# Side-chain swaps in a minibinder designed against endoribonuclease YbeY

The starting design is a 64-residue helical minibinder that rests against endoribonuclease YbeY from an Actinomycetes bacterium. All structures and binding outcomes described here are computational predictions, and none comes from an experiment.

Target sequence: MTIEVINTSGQLVPATEINSLLTFALLELQLNPECEINVSFVDDDYMTELHIKWMDEPGSTDVLSFPMDMPDTPGEAVTLGDIVISPVVAAEQAKQQGHPIEHEIYILATHGLLHILGYDHADKAEEKVMFDLQEKIVRDWQKGL

Starting design: LKRVYELRQNRYMLREMAKTEEGKKFARELIAEAEELLAKEEDPISRRFIRGAIKFLKKIIAKN

Structure prediction before any mutation:
Amino acid sequence: MTIEVINTSGQLVPATEINSLLTFALLELQLNPECEINVSFVDDDYMTELHIKWMDEPGSTDVLSFPMDMPDTPGEAVTLGDIVISPVVAAEQAKQQGHPIEHEIYILATHGLLHILGYDHADKAEEKVMFDLQEKIVRDWQKGL
Amino acid sequence: LKRVYELRQNRYMLREMAKTEEGKKFARELIAEAEELLAKEEDPISRRFIRGAIKFLKKIIAKN
Repeated sequence: MTIEVINTSGQLVPATEINSLLTFALLELQLNPECEINVSFVDDDYMTELHIKWMDEPGSTDVLSFPMDMPDTPGEAVTLGDIVISPVVAAEQAKQQGHPIEHEIYILATHGLLHILGYDHADKAEEKVMFDLQEKIVRDWQKGL
Repeated sequence: LKRVYELRQNRYMLREMAKTEEGKKFARELIAEAEELLAKEEDPISRRFIRGAIKFLKKIIAKN
């Protein structure tokens, strides 16, 4: 297993489920499951620092992604990147949308992975495909385990 | 910092640009800039990102 979950947020997070989810997502996307991904759950002060530093935007946010390498062939195992999540912002968003915090975190982690893989192109149609794909991955992971 | 941020957004475009000598020169300039940033960077997540960007840029230059 090459997915590492690090929690410095001070909140409880579903680390085992995130590892399982992202492993499932790699297989669904026909990527080598030996690809490396780090997922970091952080407090809002740290997220705010990263958000300002790398995005030049004030305040915290729900997820940031830091893409690193891209596979040249489908079977190549590479370090894909880091996904950074605020469970505090995730909890606020889950409340607003009326679903459990764990579900919001699953969506955010999958969103971060798809962003690392380049699904967030400028085309609006591709953005919709990305949204539909992340929902399908989480749903299938939960149902077809 | 701004040019490293562009690396985050533009990896696909950089891979295509590295097929030219001008793109390779740009990638080498980004590597030099990223190495300067890394020398001063103390945050572990930011350091991993900068190192990953350098490794990616070196890979696409070497392959083209």

The binder's fourth helix lies across the target's Tyr46, Trp54, Phe66 and Pro67 and reaches the loop that carries Met70 and Asp72. Its first helix meets the target's Trp54, Met55, Ser65 and Pro67, while its second also approaches Met70. Salt bridges join the binder's Glu41 to Lys53, its Arg48 to Asp82, and its Arg15, Lys59 and Lys63 to Asp72. Each design below is made from, and compared with, the best design so far.

## 1. R8L

R8L is predicted to boost binding. In the binder's first helix, Arg8 hydrogen-bonds to the backbone of the target's Ser65 and leans on Pro67, whereas leucine only grazes Pro67. Neighbors take over these roles: the binder's Tyr5 now bonds to the Ser65 backbone, and its Gln9 meets Pro67. The gain may come from this rearrangement, or from removing a charge from a largely nonpolar patch. The swap is carried forward.

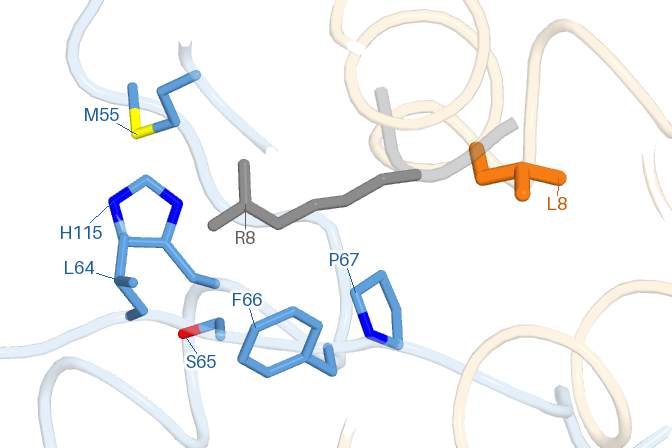
The R8L swap near the target's Ser65, Phe66 and Pro67, with the old side chain in gray, the new one in orange and target residues in blue. These views use one predicted model apiece and draw its polar contacts as dashes; the text follows the consensus of the predictions, so the two can differ.

## 2. F49H

Predicted binding is reduced by F49H. The binder's Phe49, in the fourth helix, sits against the target's Trp54, Phe66 and Pro67. Histidine keeps these partners and adds a hydrogen bond to the Pro67 backbone, although the binder's Arg11 loses its bond to the backbone of the target's Met68. A smaller, more polar ring probably suits this hydrophobic surface less well, even with the added bond. Phe49 stays.

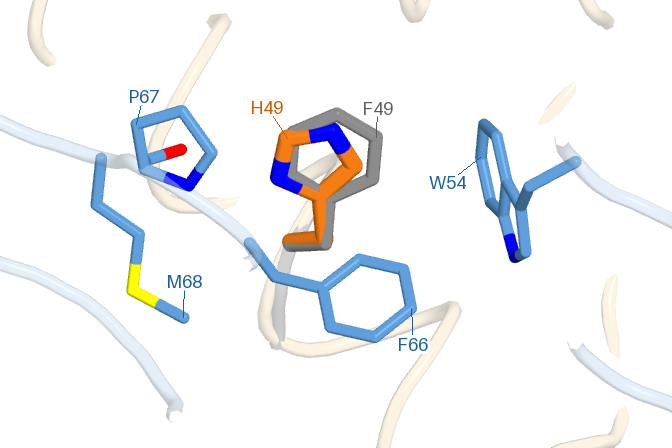
Binder position 49 in the F49H swap, with the target's Trp54, Phe66, Pro67 and Met68.

## 3. F56T

F56T is predicted to be harmful. Farther along the fourth helix, the binder's Phe56 covers the target's Asp69 and Met70. Threonine contacts Met68 and Asp69 and hydrogen-bonds to the Met68 backbone, but it no longer reaches Met70. The new polar contact apparently cannot replace a broad ring against the methionine, and the swap is dropped.

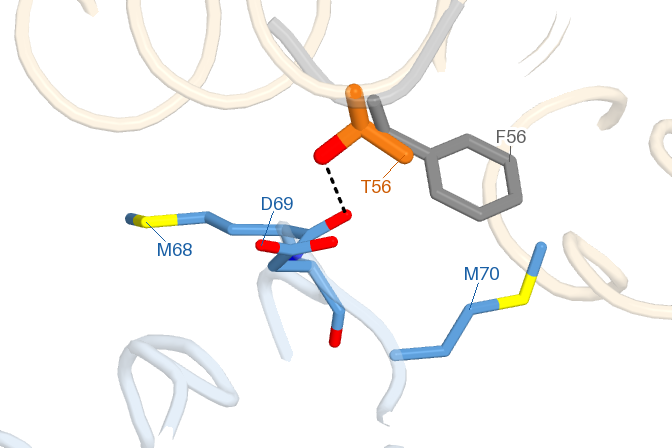
The F56T swap beside the target's Met68, Asp69 and Met70.

## 4. R11K + F49W

With R11K + F49W, predicted binding is improved. In the binder's second helix, Arg11 bonds to the backbone of the target's Pro67 and Met68; lysine gives up these bonds while staying against Pro67 and Met70. At binder position 49, tryptophan keeps the target's Trp54 and Phe66, reaches Met68 and hydrogen-bonds to the Pro67 backbone. The binder's Leu37 also comes into contact with Trp54.

The indole ring offers a hydrogen-bond donor, as histidine does, but with much more nonpolar surface. That is a plausible source of the gain, though neither swap is tested alone. Both are carried forward.

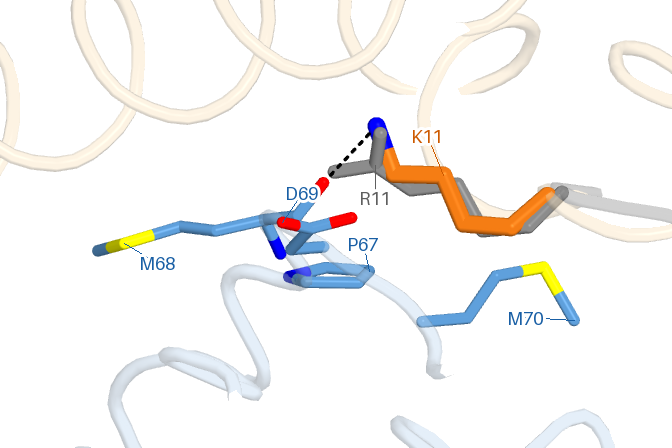
The R11K swap next to the target's Pro67, Met68, Asp69 and Met70.

## 5. D43K

D43K is predicted to diminish binding sharply. The binder's Asp43, in the loop before the fourth helix, touches and hydrogen-bonds to the target's Tyr46. Lysine still touches Tyr46 and forms a salt bridge with the target's Glu49, but the side-chain hydrogen bond is gone. Although the backbone of the binder's Ile45 now bonds to Tyr46, the short acidic side chain seems the better fit, perhaps also because aspartate can stabilize the start of a helix. Asp43 is retained.

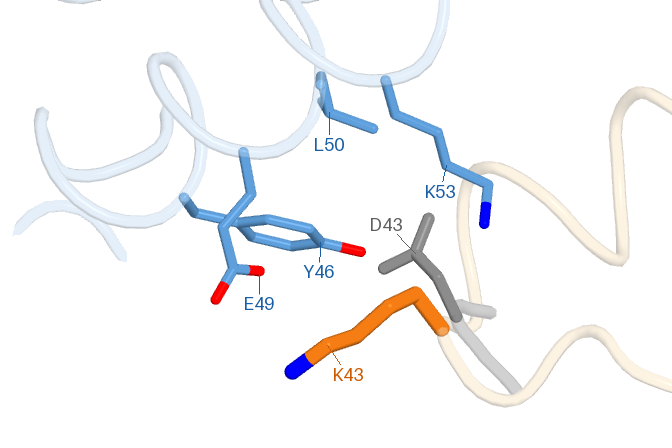
The D43K swap among the target's Tyr46, Glu49, Leu50 and Lys53.

## 6. Y5V

Y5V reduces predicted binding. From the first helix, the binder's Tyr5 spans the target's Trp54, Met55 and Phe66 and bonds to the Ser65 backbone. Valine reaches only Trp54, and the binder's Leu1, Lys2 and Tyr12 also lose contacts. Tyrosine's long ring and terminal hydroxyl appear to tie together parts of the target that an aliphatic side chain cannot, so it stays.

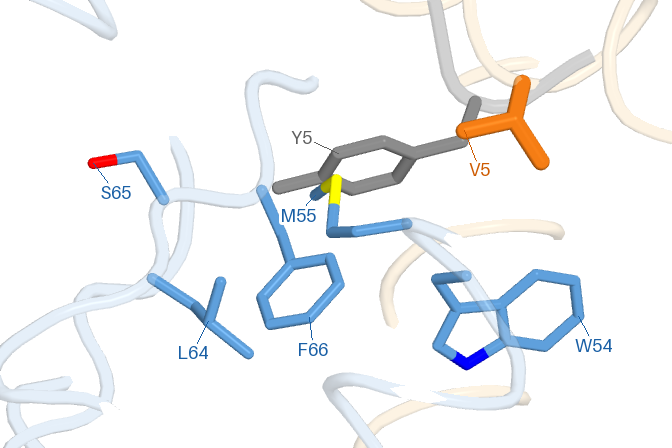
The Y5V swap with the target's Trp54, Met55, Ser65 and Phe66.

## 7. G52L

Predicted binding is greatly reduced by G52L. The binder's Gly52, in the fourth helix, makes only glancing contact with the target's Met68, and leucine presses directly against it. The contacts alone do not explain the loss. One possibility is that the absence of a side chain leaves room for Met68 and lets the helix lie close. Glycine is kept.

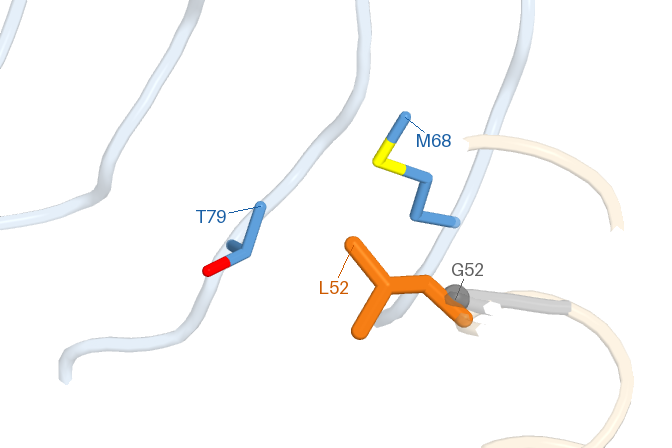
The G52L swap near the target's Met68 and Thr79.

## 8. A53G

A53G is predicted to be harmful. Alanine and glycine at this binder position both just brush the target's Met68, so the interface offers no clear explanation. Glycine generally favors helices less than alanine does, and a second one beside the binder's Gly52 may loosen the fourth helix. The swap is not adopted.

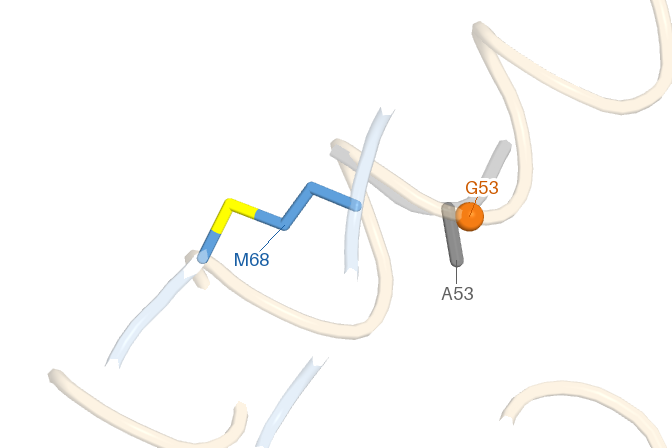
Binder position 53 in the A53G swap, with the target's Met68.

## 9. L1W

L1W is predicted to diminish binding substantially. At the binder's N terminus, Leu1 rests against the target's Lys53 and Trp54. Tryptophan retains only Trp54, while the binder's Glu41 gains nonpolar contact with Lys53. Such a small change in contacts hardly accounts for so large a loss, though the bulky ring may fit poorly at this edge. Leu1 remains.

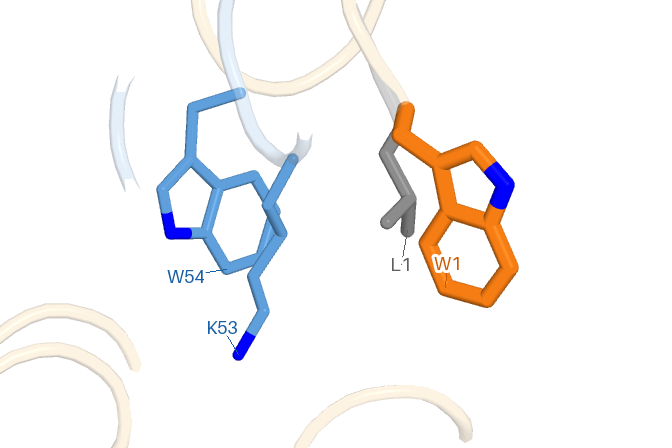
The L1W swap beside the target's Lys53 and Trp54.

## 10. Y5L

Y5L causes a large drop in predicted binding. Like valine, leucine touches the target's Trp54 but loses Met55, Phe66 and the bond to the Ser65 backbone. The binder's Gln9 also lets go of Ser65 and Pro67, and its Lys2 moves from the target's Met55 to Asp56. Hydrophobic character alone thus seems insufficient without the reach and hydroxyl of tyrosine, which is again retained.

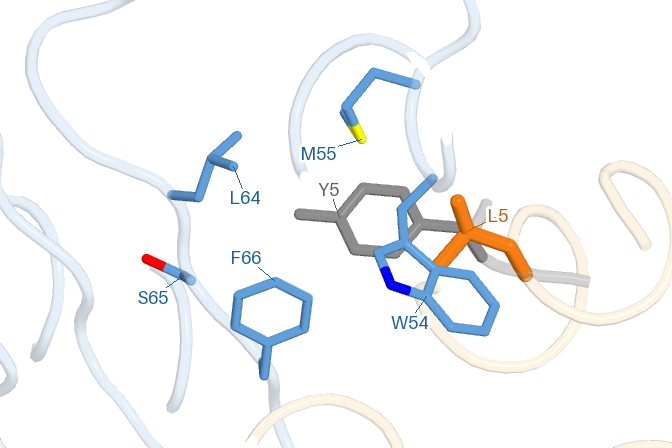
The Y5L swap with the target's Trp54, Met55, Ser65 and Phe66.

## 11. Y12H + E41H

The pair Y12H + E41H is predicted to be very harmful. In the second helix, the binder's Tyr12 lies against the target's Met70 and Gly118, whereas histidine finds no lasting partner. The binder's Arg15 and Phe56 also lose their nonpolar contact with Met70.

In the loop before the fourth helix, His41 touches and hydrogen-bonds to the target's Lys53 but lacks the salt bridge made by glutamate. The binder's Asp43 pairs with Lys53 instead and comes close to the like charge of the target's Glu49. Either disturbance could be responsible, and neither swap is kept.

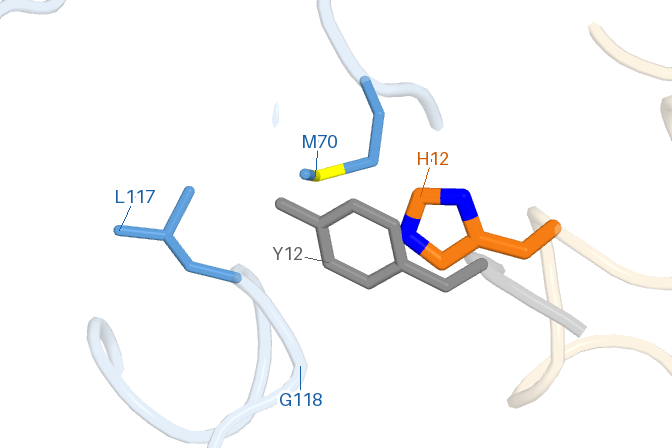
The Y12H swap near the target's Met70, Leu117 and Gly118.

## 12. Y12F

Predicted binding is unchanged by Y12F. Phenylalanine preserves the binder's contact with the target's Met70 and loses the one with Gly118. This suggests that the hydroxyl and the Gly118 contact are dispensable when a nonpolar ring still meets the methionine. The best design so far keeps Tyr12.

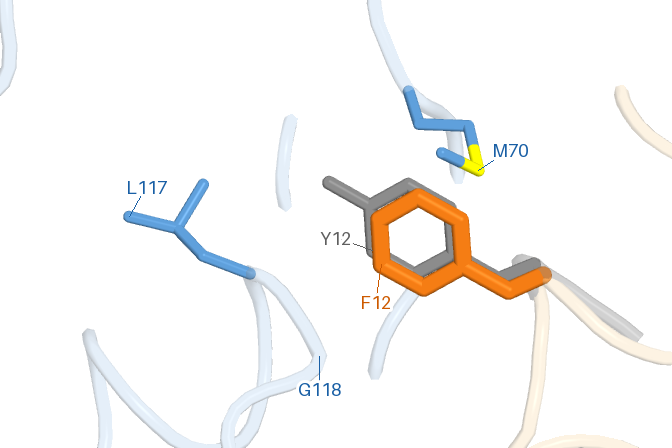
The Y12F swap near the target's Met70, Leu117 and Gly118.

## 13. E41Y

E41Y strongly diminishes predicted binding. Tyrosine lies against the target's Lys53 and Trp54 but cannot form the salt bridge that the binder's Glu41 makes with Lys53. As in the design containing E41H, the binder's Asp43 pairs with Lys53 and ends up near the target's Glu49. The recurring pattern suggests that an acid at position 41 both satisfies the lysine and spares Asp43 a repulsive neighbor. Glu41 stays.

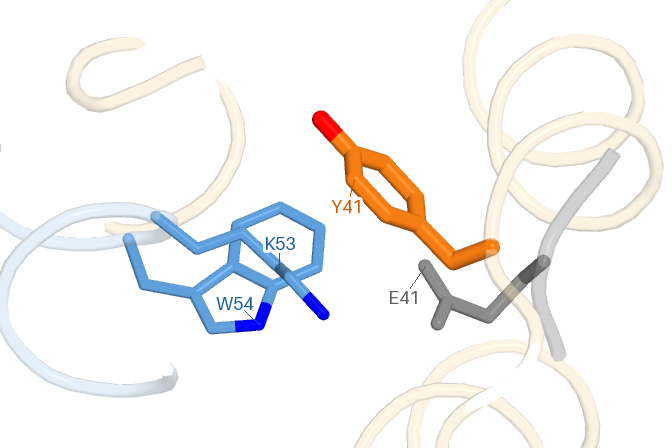
The E41Y swap beside the target's Lys53 and Trp54.

## 14. R48H

R48H is predicted to be harmless, leaving binding about the same. The binder's Arg48, in the fourth helix, touches the target's Met68 and forms a salt bridge with Asp82. Histidine keeps the Met68 contact and hydrogen-bonds to Asp82, so a polar partner appears to suffice without a full positive charge. With no gain, Arg48 is retained.

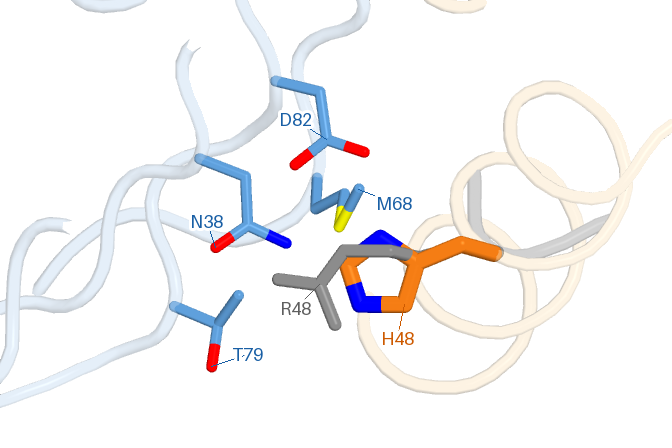
The R48H swap with the target's Asn38, Met68, Thr79 and Asp82.

## 15. K2T + Q9L

K2T + Q9L lowers predicted binding. Near the binder's N terminus, threonine touches the target's Met55 just as Lys2 does. In the first helix, leucine keeps the contact that Gln9 makes with the target's Pro67 but cannot hydrogen-bond to the Ser65 backbone. That lost bond is a possible cause, although the effects of the two swaps cannot be separated. Both are dropped.

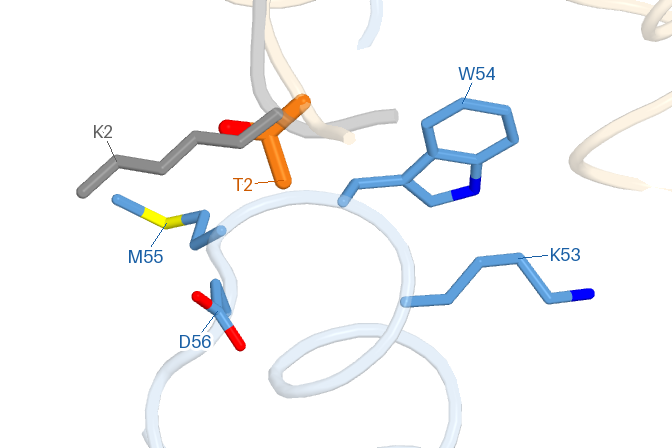
The K2T swap near the target's Lys53, Trp54, Met55 and Asp56.

## 16. W49A

Predicted binding falls steeply with W49A. Alanine still touches the target's Trp54 and Phe66, but it loses Met68 and the bond to the Pro67 backbone. The binder's Gln9, Tyr12 and Arg15 lose contacts as well. The large ring probably both fills the center of the interface and helps to position the other helices. Trp49 is kept.

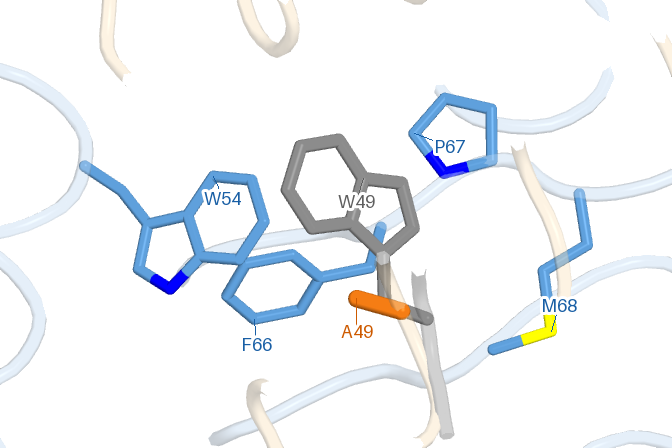
The W49A swap among the target's Trp54, Phe66, Pro67 and Met68.

## 17. L8M

L8M is predicted to be helpful. Where the binder's Leu8 only skims the target's Pro67, the longer, more flexible methionine settles against Met68. The N terminus also rearranges: the binder's Leu1 leaves the target's Lys53 and Trp54, while its Lys2 leaves Met55 to touch Trp54 and bond to the Lys53 backbone. Together with R8L, this suggests that position 8 favors an uncharged side chain, preferably one that reaches Met68. The swap is carried forward.

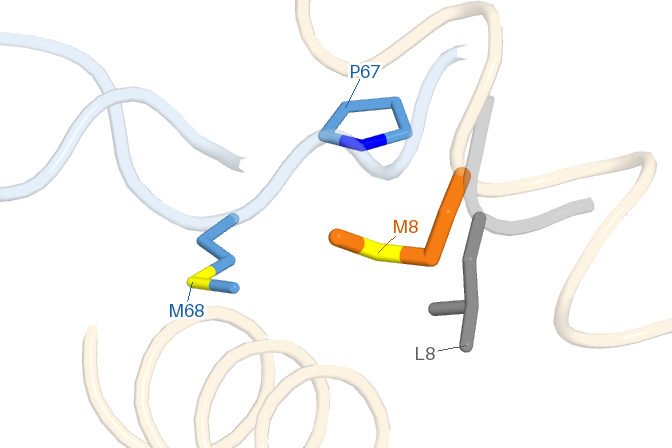
The L8M swap next to the target's Pro67 and Met68.

## 18. K11G

K11G is predicted to diminish binding markedly. In the best design so far, the binder's Lys11 runs along the target's Pro67, Asp69 and Met70 and hydrogen-bonds to the backbone of Asp69 and Ile116. Glycine holds none of these contacts and may also weaken the second helix. A long side chain with a hydrogen-bonding tip, as in lysine or the original arginine, seems to suit this position. Lys11 remains.

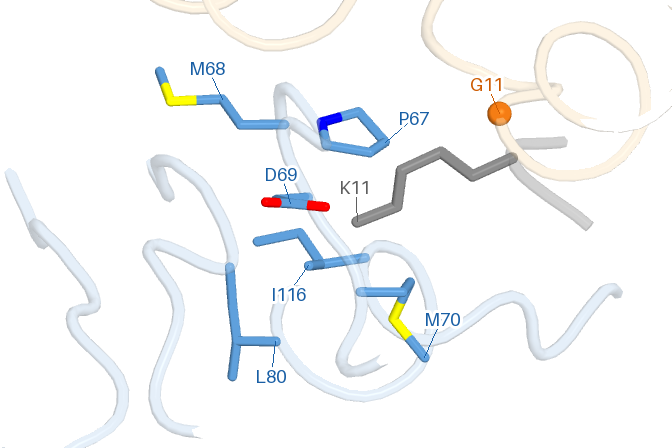
The K11G swap with the target's Pro67, Asp69, Met70 and Ile116.

## 19. W49I + K59W

With W49I + K59W, predicted binding is severely reduced. Isoleucine at binder position 49 touches the target's Trp54, Phe66, Met68 and Asp82 but cannot bond to the Pro67 backbone. Near the end of the fourth helix, the binder's Lys59 forms salt bridges with the target's Asp69 and Asp72 and bonds to the Met70 backbone; tryptophan merely rests against Asp72. The binder's Tyr5 also loses its bond to the target's Ser65. Both swaps remove polar interactions, so the loss cannot be assigned to one, and neither is adopted.

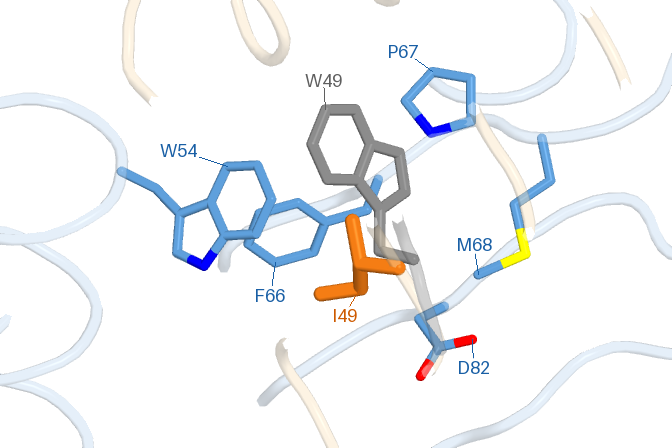
The W49I swap among the target's Trp54, Phe66, Pro67, Met68 and Asp82.

## The final design and what the target favors

The best design overall is design 17, which differs from the start by R8M + R11K + F49W. Its predicted binding is greatly improved over the starting design, and its interface is modelled with confidence.

Final design: LKRVYELMQNKYMLREMAKTEEGKKFARELIAEAEELLAKEEDPISRRWIRGAIKFLKKIIAKN

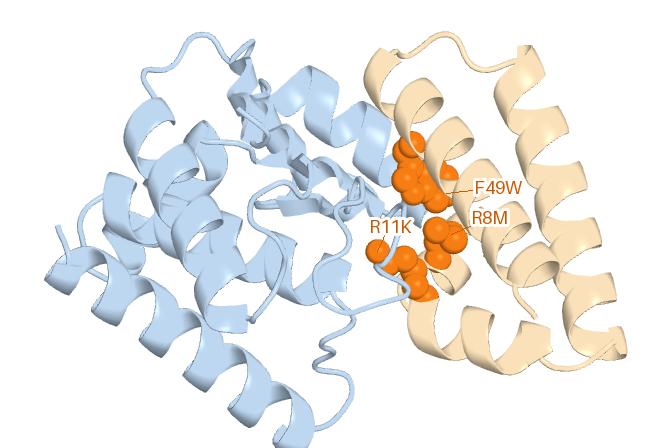
The whole final complex, with the target in pale blue, the binder in pale orange and the side chains that differ from the start as orange spheres.

The predictions favor a binder that covers the target's hydrophobic surface of Trp54, Met55, Phe66, Pro67, Met68 and Met70 while hydrogen-bonding to the exposed backbone nearby. Tyrosine at binder position 5 and tryptophan at 49 do both. Methionine suits position 8, phenylalanine suits 56, and either tyrosine or phenylalanine serves at 12.

Around this core, the predictions favor a long basic side chain at binder position 11, glutamate at 41 opposite the target's Lys53, and aspartate at 43 beside its Tyr46. Lysine at 59 complements the target's acidic loop, although it is never changed alone, and position 48 accepts arginine or histidine.

The changes to avoid, on these predictions, are smaller side chains at binder positions 5, 11, 49 and 56, loss of the acids at 41 and 43, added bulk at 1 and 52, and glycine at 53. A new hydrogen bond, salt bridge or nonpolar contact does not by itself improve predicted binding, especially when it displaces an interaction that already fits.